Designing a minibinder for ribosome-binding factor A

A phenylalanine on a loop, with a second phenylalanine nearby, marks this site on ribosome-binding factor A from Bacillota. The binder is a 90-residue protein with three helices. All structures here are modeled, so read every effect on binding as a prediction rather than a measurement.

Target sequence: MSELRVRKMQEFIKQEVGNMLLRELKDPRLGFVTVTGVKLTGDLREATVYVSLFGQEEERKESLMVLNKSKGFIRKELGTRLKVYYTPEISFEEDKSLDYGMHIEGLLKKIHEEDGNGN

Starting binder: EEEEEEDEDEEEERRRRLNARFQELLLQVILLTNFALEKKIISKEQAERAFEQVFPGRDPNFFDISPKERIRKARKLLRLLVKLAEAALQ

In silico complex, binder last:
Amino acid sequence: MSELRVRKMQEFIKQEVGNMLLRELKDPRLGFVTVTGVKLTGDLREATVYVSLFGQEEERKESLMVLNKSKGFIRKELGTRLKVYYTPEISFEEDKSLDYGMHIEGLLKKIHEEDGNGN
Amino acid sequence: EEEEEEDEDEEEERRRRLNARFQELLLQVILLTNFALEKKIISKEQAERAFEQVFPGRDPNFFDISPKERIRKARKLLRLLVKLAEAALQ
Repeated sequence: MSELRVRKMQEFIKQEVGNMLLRELKDPRLGFVTVTGVKLTGDLREATVYVSLFGQEEERKESLMVLNKSKGFIRKELGTRLKVYYTPEISFEEDKSLDYGMHIEGLLKKIHEEDGNGN
Repeated sequence: EEEEEEDEDEEEERRRRLNARFQELLLQVILLTNFALEKKIISKEQAERAFEQVFPGRDPNFFDISPKERIRKARKLLRLLVKLAEAALQ
């Protein structure tokens, strides 16, 4: 399977699951969530969806539990959109590769630029 | 006919870009808020008040509004959180 096809499928899953999490899961225990990446196995059978979760550690753990309890629903909805023979099994993991300190410095820099334009 | 197809592709690409921009702004909101809460720069009450000013009542239909309006609301929330964090760090 070509690496381009795997990357295109990973990006499609990222976009569609990201929208599903924002629009279709209405569990009040689930805070704001966004998809930061998708890792698809080479056989296209398993997709790990990495997420960033709002809140402190306890709230993030609860949000992750809610997401994984909902993975069957998400996989079914993804299947209607992908139009493939086999929809990948879905699992959710918190993206722990993001360093808040280093990310905050970059975030403040971007906001400084916008404030300079927008007043 | 061919112009119509190109217009639909351009519109689909624009919608995709706007949705991706909204998700990136939401990621920045999440990261900043989590950092500020973890470092006790802001209280949980301050974060909730900021969210209420931009997303009042957690309207279940909020994410059905236009992509451009979602971006505007996300940017407004981000600016509010930055101001709270900057004030706390001084």

The two target phenylalanines are F32 and F54. Each round makes substitutions in the reference, the best binder so far, beginning with the starting design.

1. Binder Q28 in helix 1 rests against target L107, and binder K44 in helix 2 forms a salt bridge with target E59. What does Q28K+K44Q do? The pair is predicted to strengthen binding and enters the reference. K28 touches target L107 and I111 and forms a salt bridge with E114, while Q44 stays against target E59 and hydrogen-bonds to the Q56 backbone. Lysine plausibly suits a hydrophobic patch with an acidic edge, though either substitution could supply the gain.

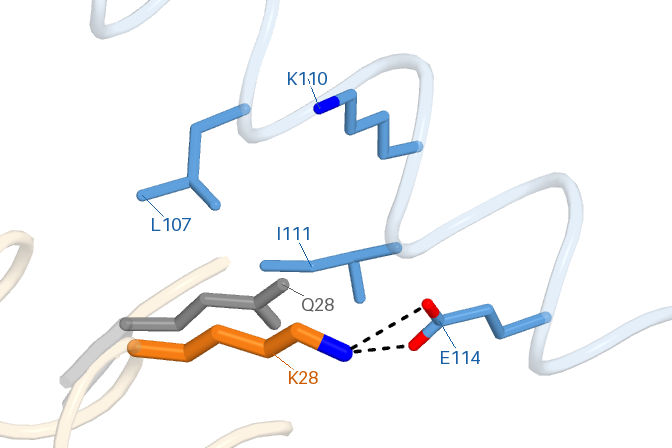
Q28K beside target L107, I111 and E114, with the old side chain gray, the new one orange and target residues blue. In every panel, a dashed line is a polar contact in that particular model; the text goes by what most predictions agree on, which may be fewer bonds.

2. Binder L27 (helix 1) touches target T34 and T36, E48 (helix 2) touches target F54, F55 (loop) touches target F32, and E86 (helix 3) hydrogen-bonds to target H112. How does L27M+E48A+F55M+E86A fare? It is predicted to weaken binding, so the reference stands. Both methionines keep the old partners, but neither alanine holds a steady contact, and binder L37 leaves target G55 and Q56. Shortening the two glutamates may be the main cost.

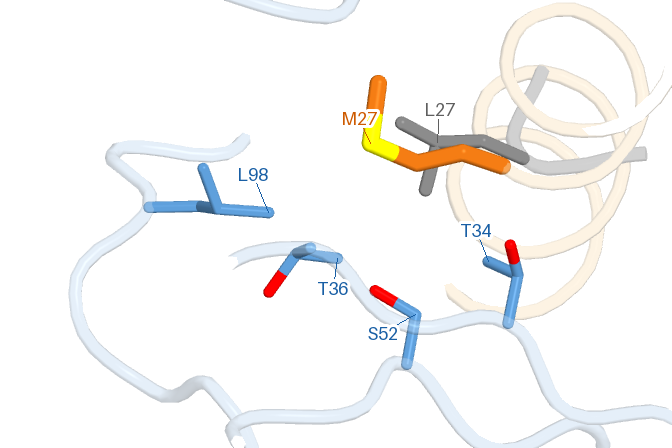
L27M near target T34, T36 and S52.

3. In binder helix 1, L32 lies against target I104, L107 and L108, while E38 has no steady partner. In helix 2, A47 touches target F54. What follows from L32F+E38I+A47M? The set is predicted to diminish binding sharply and is dropped. Binder F32 reaches only target I104, I38 finds no partner, and M47 stays on target F54. Binder Q44 also loses its hydrogen bond. The larger side chains at 32 and 47 may fit poorly and displace their neighbors.

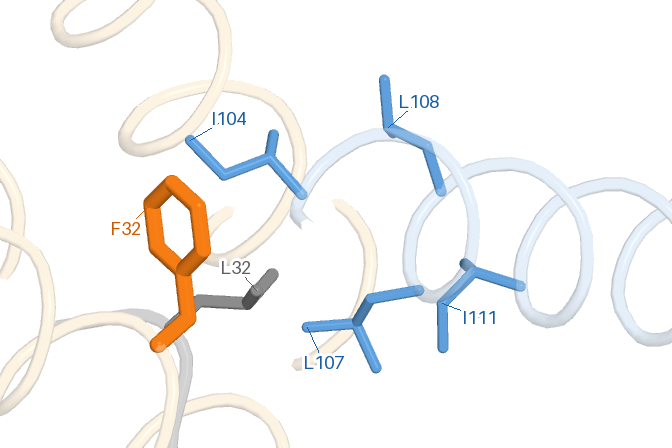
L32F with target I104, L107 and L108.

4. Binder N19 in helix 1 only grazes the target's own N19, and binder R70 in helix 3 sits near the similarly charged target R23. What is the effect of N19D+R70L? Together they are predicted to boost binding, and both are kept. D19 touches target L22 and forms a salt bridge with R23, which binder L70 merely brushes. Binder N34 and F35 also gain contact with target Y100. Exchanging repulsion for attraction around target R23 is the likely benefit.

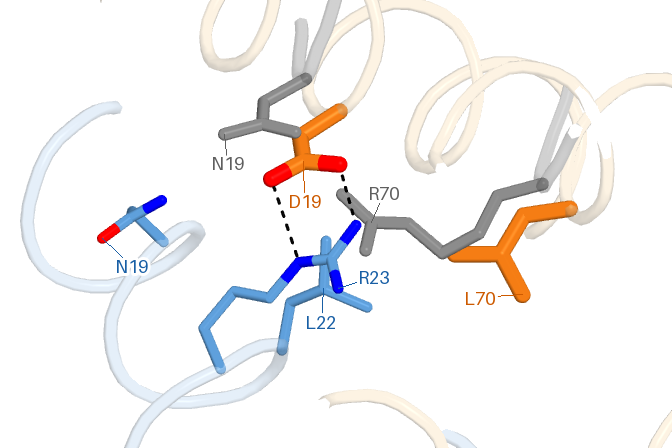
N19D+R70L around target N19, L22 and R23.

5. Binder A20 (helix 1) has no lasting contact, F63 (loop) touches target L22, R23 and K26, and V82 (helix 3) touches target L108 and I111. What comes of A20L+F63K+V82T? Predicted binding is about the same, and the reference stays. L20 reaches target Q15, and T82 keeps only target L108. K63 makes a backbone hydrogen bond to target R23 but brings its charge near target K26. Gains and losses may cancel.

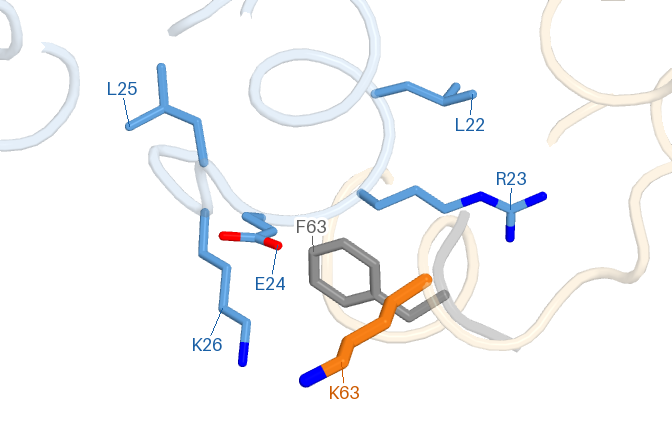
F63K alongside target L22, R23 and K26.

6. Binder E4 in helix 1 makes no steady contact, whereas F62 in the loop rests on target L22 and F32. Where does E4A+F62M lead? This pair is predicted to weaken binding and is set aside. M62 only skims target L22 and R23, and binder K28 loses target I111 and E114. Since A4 also lacks a partner, removal of the aromatic ring is the likelier cause.

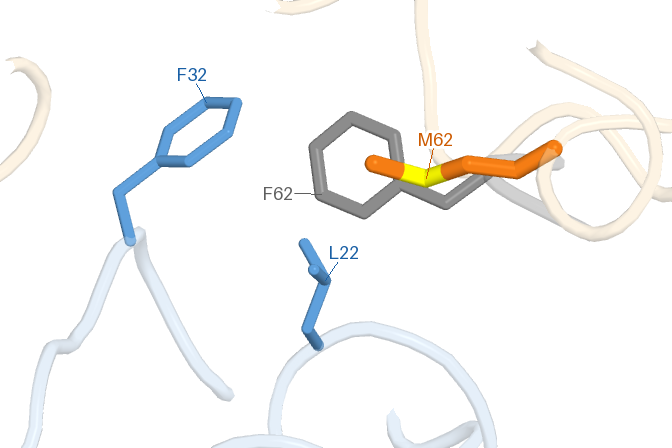
F62M next to target L22 and F32.

7. In binder helix 1, K28 touches target L107 and I111 and pairs with E114, while binder N34 hydrogen-bonds to target Y100 and the backbones of L53 and G55. What happens with K28E+N34L? The combination is predicted to weaken binding greatly, and the reference holds. E28 retains only target L107, and L34 only rests against target Y100. A leucine side chain cannot make asparagine's hydrogen bonds, and glutamate cannot pair with another acid, so both may contribute.

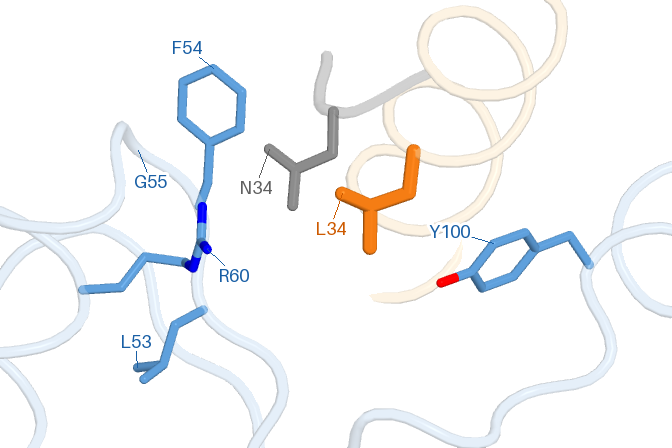
N34L among target L53, G55 and Y100.

8. Binder L32 in helix 1 contacts target I104 and L107, and I65 in the loop makes a backbone hydrogen bond to target R23. How does L32Q+I65W compare? It is predicted to diminish binding and is not kept. W65 preserves the backbone bond, but Q32 just grazes target M102 and L107, and binder N34 loses its hydrogen bond to target Y100. Taken with round 3, this suggests that position 32 benefits from both the shape and the nonpolar character of leucine.

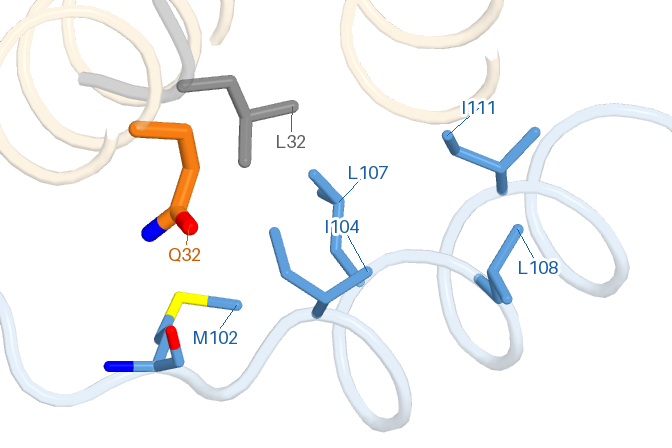
L32Q near target M102, I104 and L107.

9. Binder E48 in helix 2 touches target F54 and lies near the acidic target E59, while E86 in helix 3 hydrogen-bonds to target H112. What does E48P+E86D bring? These substitutions are predicted to diminish binding severely and are discarded. D86 keeps the hydrogen bond, but P48 has no steady contact. Binder N34 lets go of target Y100, and binder Q44 loses its bond to target Q56. Proline lacks a backbone amide hydrogen and may distort helix 2.

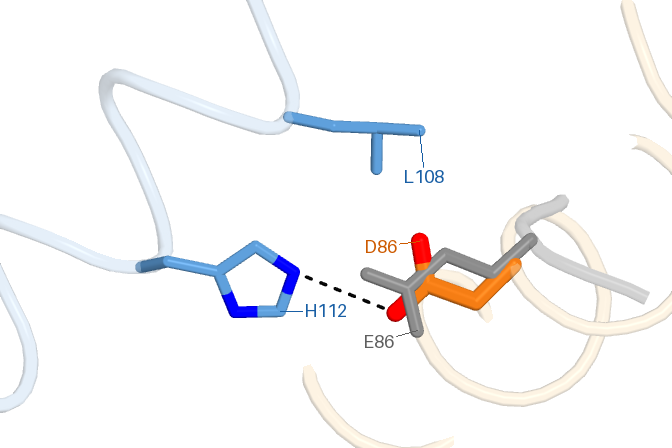
E86D with target L108 and H112.

10. Binder F35 in helix 1 lies on target Y100 and I104, and L78 in helix 3 lies on target I111. What results from F35I+L78W? Predicted binding hardly moves, leaving the reference in place. I35 keeps both partners and adds target M102, W78 stays on target I111, and binder L31 loses target L107. Both substituted positions seem to tolerate hydrophobic side chains of another size.

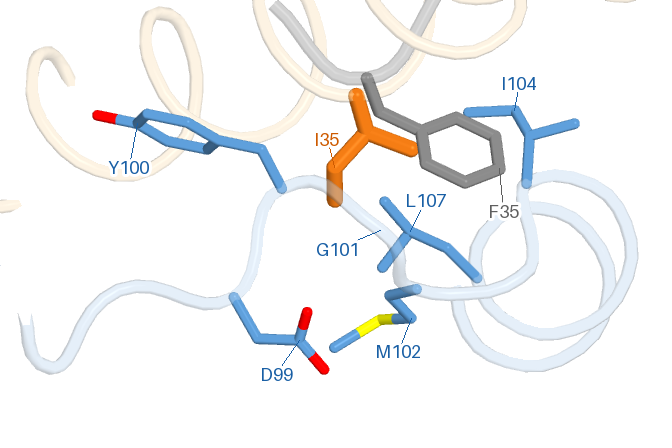
F35I beside target Y100, M102 and I104.

11. Binder E2 and E3 in helix 1 and D59 in the loop lack steady contacts, while F63 touches target L22, R23 and K26. How does E2D+E3M+D59A+F63K turn out? The set is predicted to strengthen binding, and all four carry forward. D2 and M3 remain unengaged, A59 meets target P28, and binder P60 reaches target F32. K63 again makes a backbone hydrogen bond to target R23, close to K26. F63K was also in the neutral round 5, so loop repacking around A59 is a plausible but unproven explanation. The gain comes even though binder K28 loses its salt bridge.

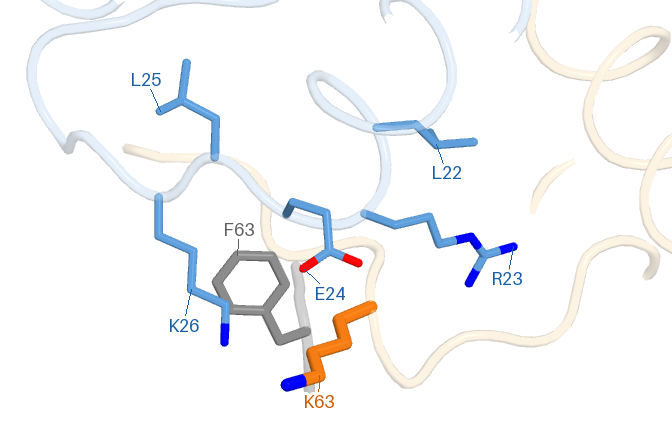
F63K by the target stretch from L22 to K26.

12. Binder L26 (helix 1) touches target T34, F51 (helix 2) touches target F32 and F54, and I65 (loop) has a backbone hydrogen bond to target R23. What does L26E+F51V+I65T do? It is predicted to boost binding and becomes the reference. E26 lies against target F32 and hydrogen-bonds to T34 and the V33 backbone. V51 and T65 keep the old contacts, and binder V29 now reaches both target phenylalanines, although A59 and P60 lose their recent contacts. Glutamate may satisfy polar groups on the target strand while the smaller valine allows closer packing.

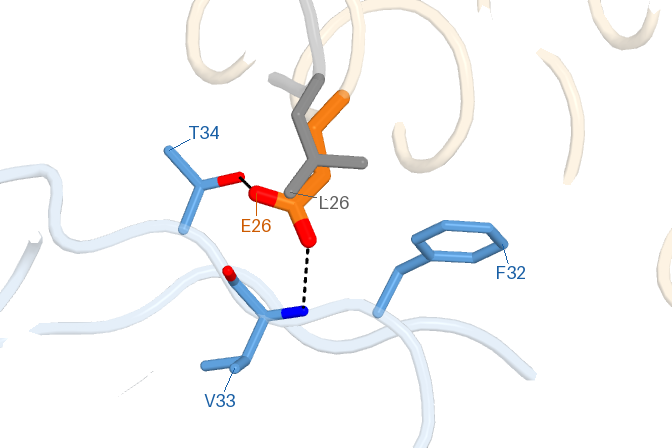
L26E with target F32, V33 and T34.

13. Binder K39 in helix 1 has no regular partner, and V51 in helix 2 touches target F32 and F54. What is the effect of K39Q+V51F? The pair is predicted to weaken binding, so neither is adopted. Q39 remains unengaged, F51 touches the same two rings, and binder F22 gains target F32. The contacts do not explain the decline, though the extra bulk at 51 is a suspect.

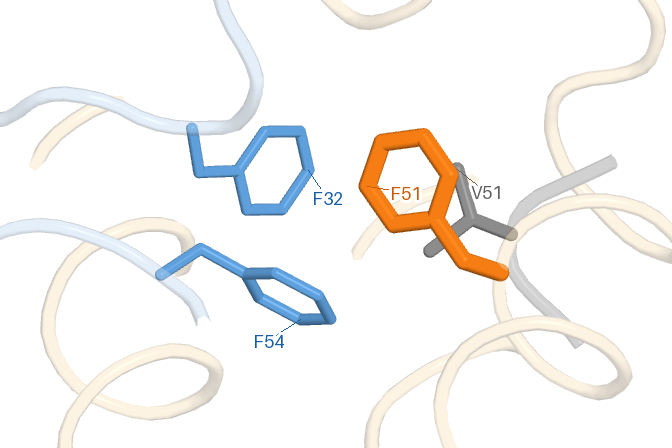
V51F next to target F32 and F54.

14. Binder L31 in helix 1 sits against target Y100 and L107, and V51 against target F32 and F54. How does L31R+V51F fare? It is predicted to diminish binding by a wide margin, and the reference is unchanged. R31 trades both partners for target M102, while binder F51 and F22 behave as in round 13. The steeper fall here suggests that a charged side chain suits this hydrophobic patch poorly.

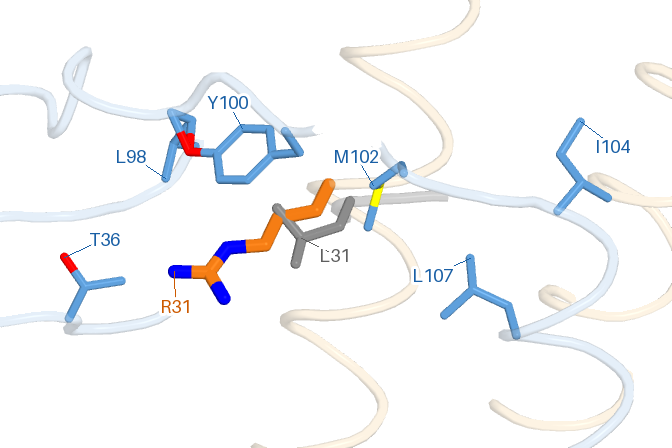
L31R among target Y100, M102 and L107.

15. Binder V51 contacts both target phenylalanines, and F62 in the loop touches target L22 and F32, with a backbone hydrogen bond to R23. What comes of V51F+F62M? The two are predicted to weaken binding and are left out. F51 adds target G31, but M62 holds only target F32, and binder K28 ends up near the positive target K110. As in round 6, methionine seems a poor stand-in for the ring, though V51F may share the blame.

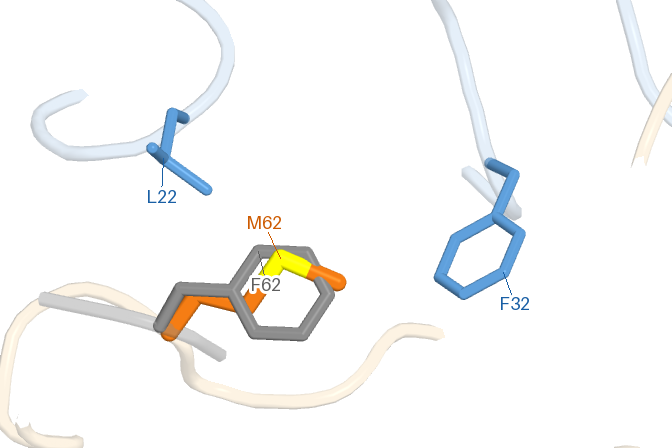
F62M near target L22 and F32.

16. Binder V51 rests on target F32 and F54, and T65 in the loop makes a backbone hydrogen bond to target R23. What happens with V51F+T65I? This double reversal is predicted to diminish binding, and the reference remains. I65 keeps the bond, F51 adds target G31, and binder F22 and L70 gain contacts, so lost contacts are not the explanation. Because E26 is still present, V51, T65 or both appear to matter in their own right.

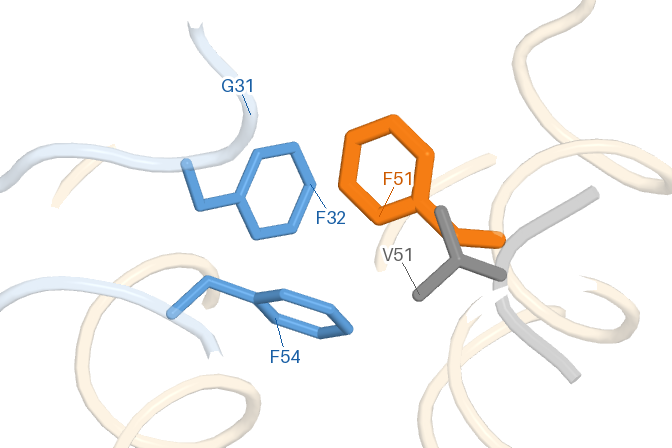
V51F with target G31, F32 and F54.

The best design overall is the reference from round 12. Relative to the start, its substitutions, E2D+E3M+N19D+L26E+Q28K+K44Q+F51V+D59A+F63K+I65T+R70L, are together predicted to strengthen binding greatly, and its interface is modeled with confidence.

Final binder: EDMEEEDEDEEEERRRRLDARFQELELKVILLTNFALEKKIISQEQAERAVEQVFPGRAPNFKDTSPKELIRKARKLLRLLVKLAEAALQ

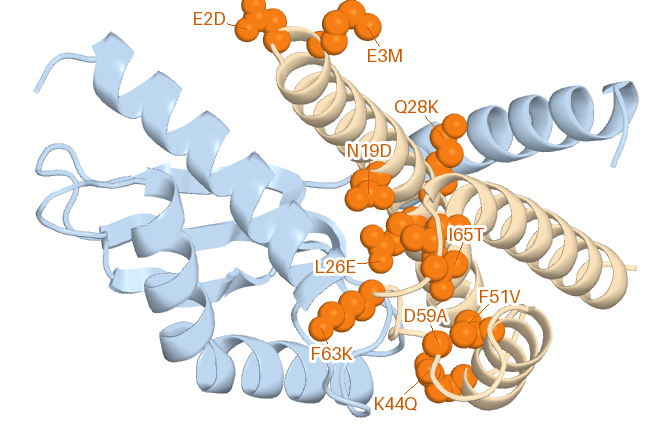
The whole final complex, with the target pale blue, the binder pale orange and side chains that differ from the start as orange spheres.

The predictions favor compact hydrophobic side chains around target F32 and F54, supplied by binder V29, I30 and V51, with an aromatic ring at binder 62 spanning target L22 and F32. Along the target helix from Y100 to I111, they favor leucine at binder 31 and 32, while 35 and 78 appear to accept other hydrophobic shapes.

The favored polar groups have specific partners: binder D19 pairs with target R23, E26 bonds to target V33 and T34, N34 to the backbone of target L53 and G55, and Q44 to that of target Q56. Since no substitution is tested alone, these preferences are inferences. The predictions argue against a positive charge at binder 70, charged or polar side chains at 31 and 32, phenylalanine at 32 or 51, an acid at 28, a nonpolar residue at 34, and proline within helix 2.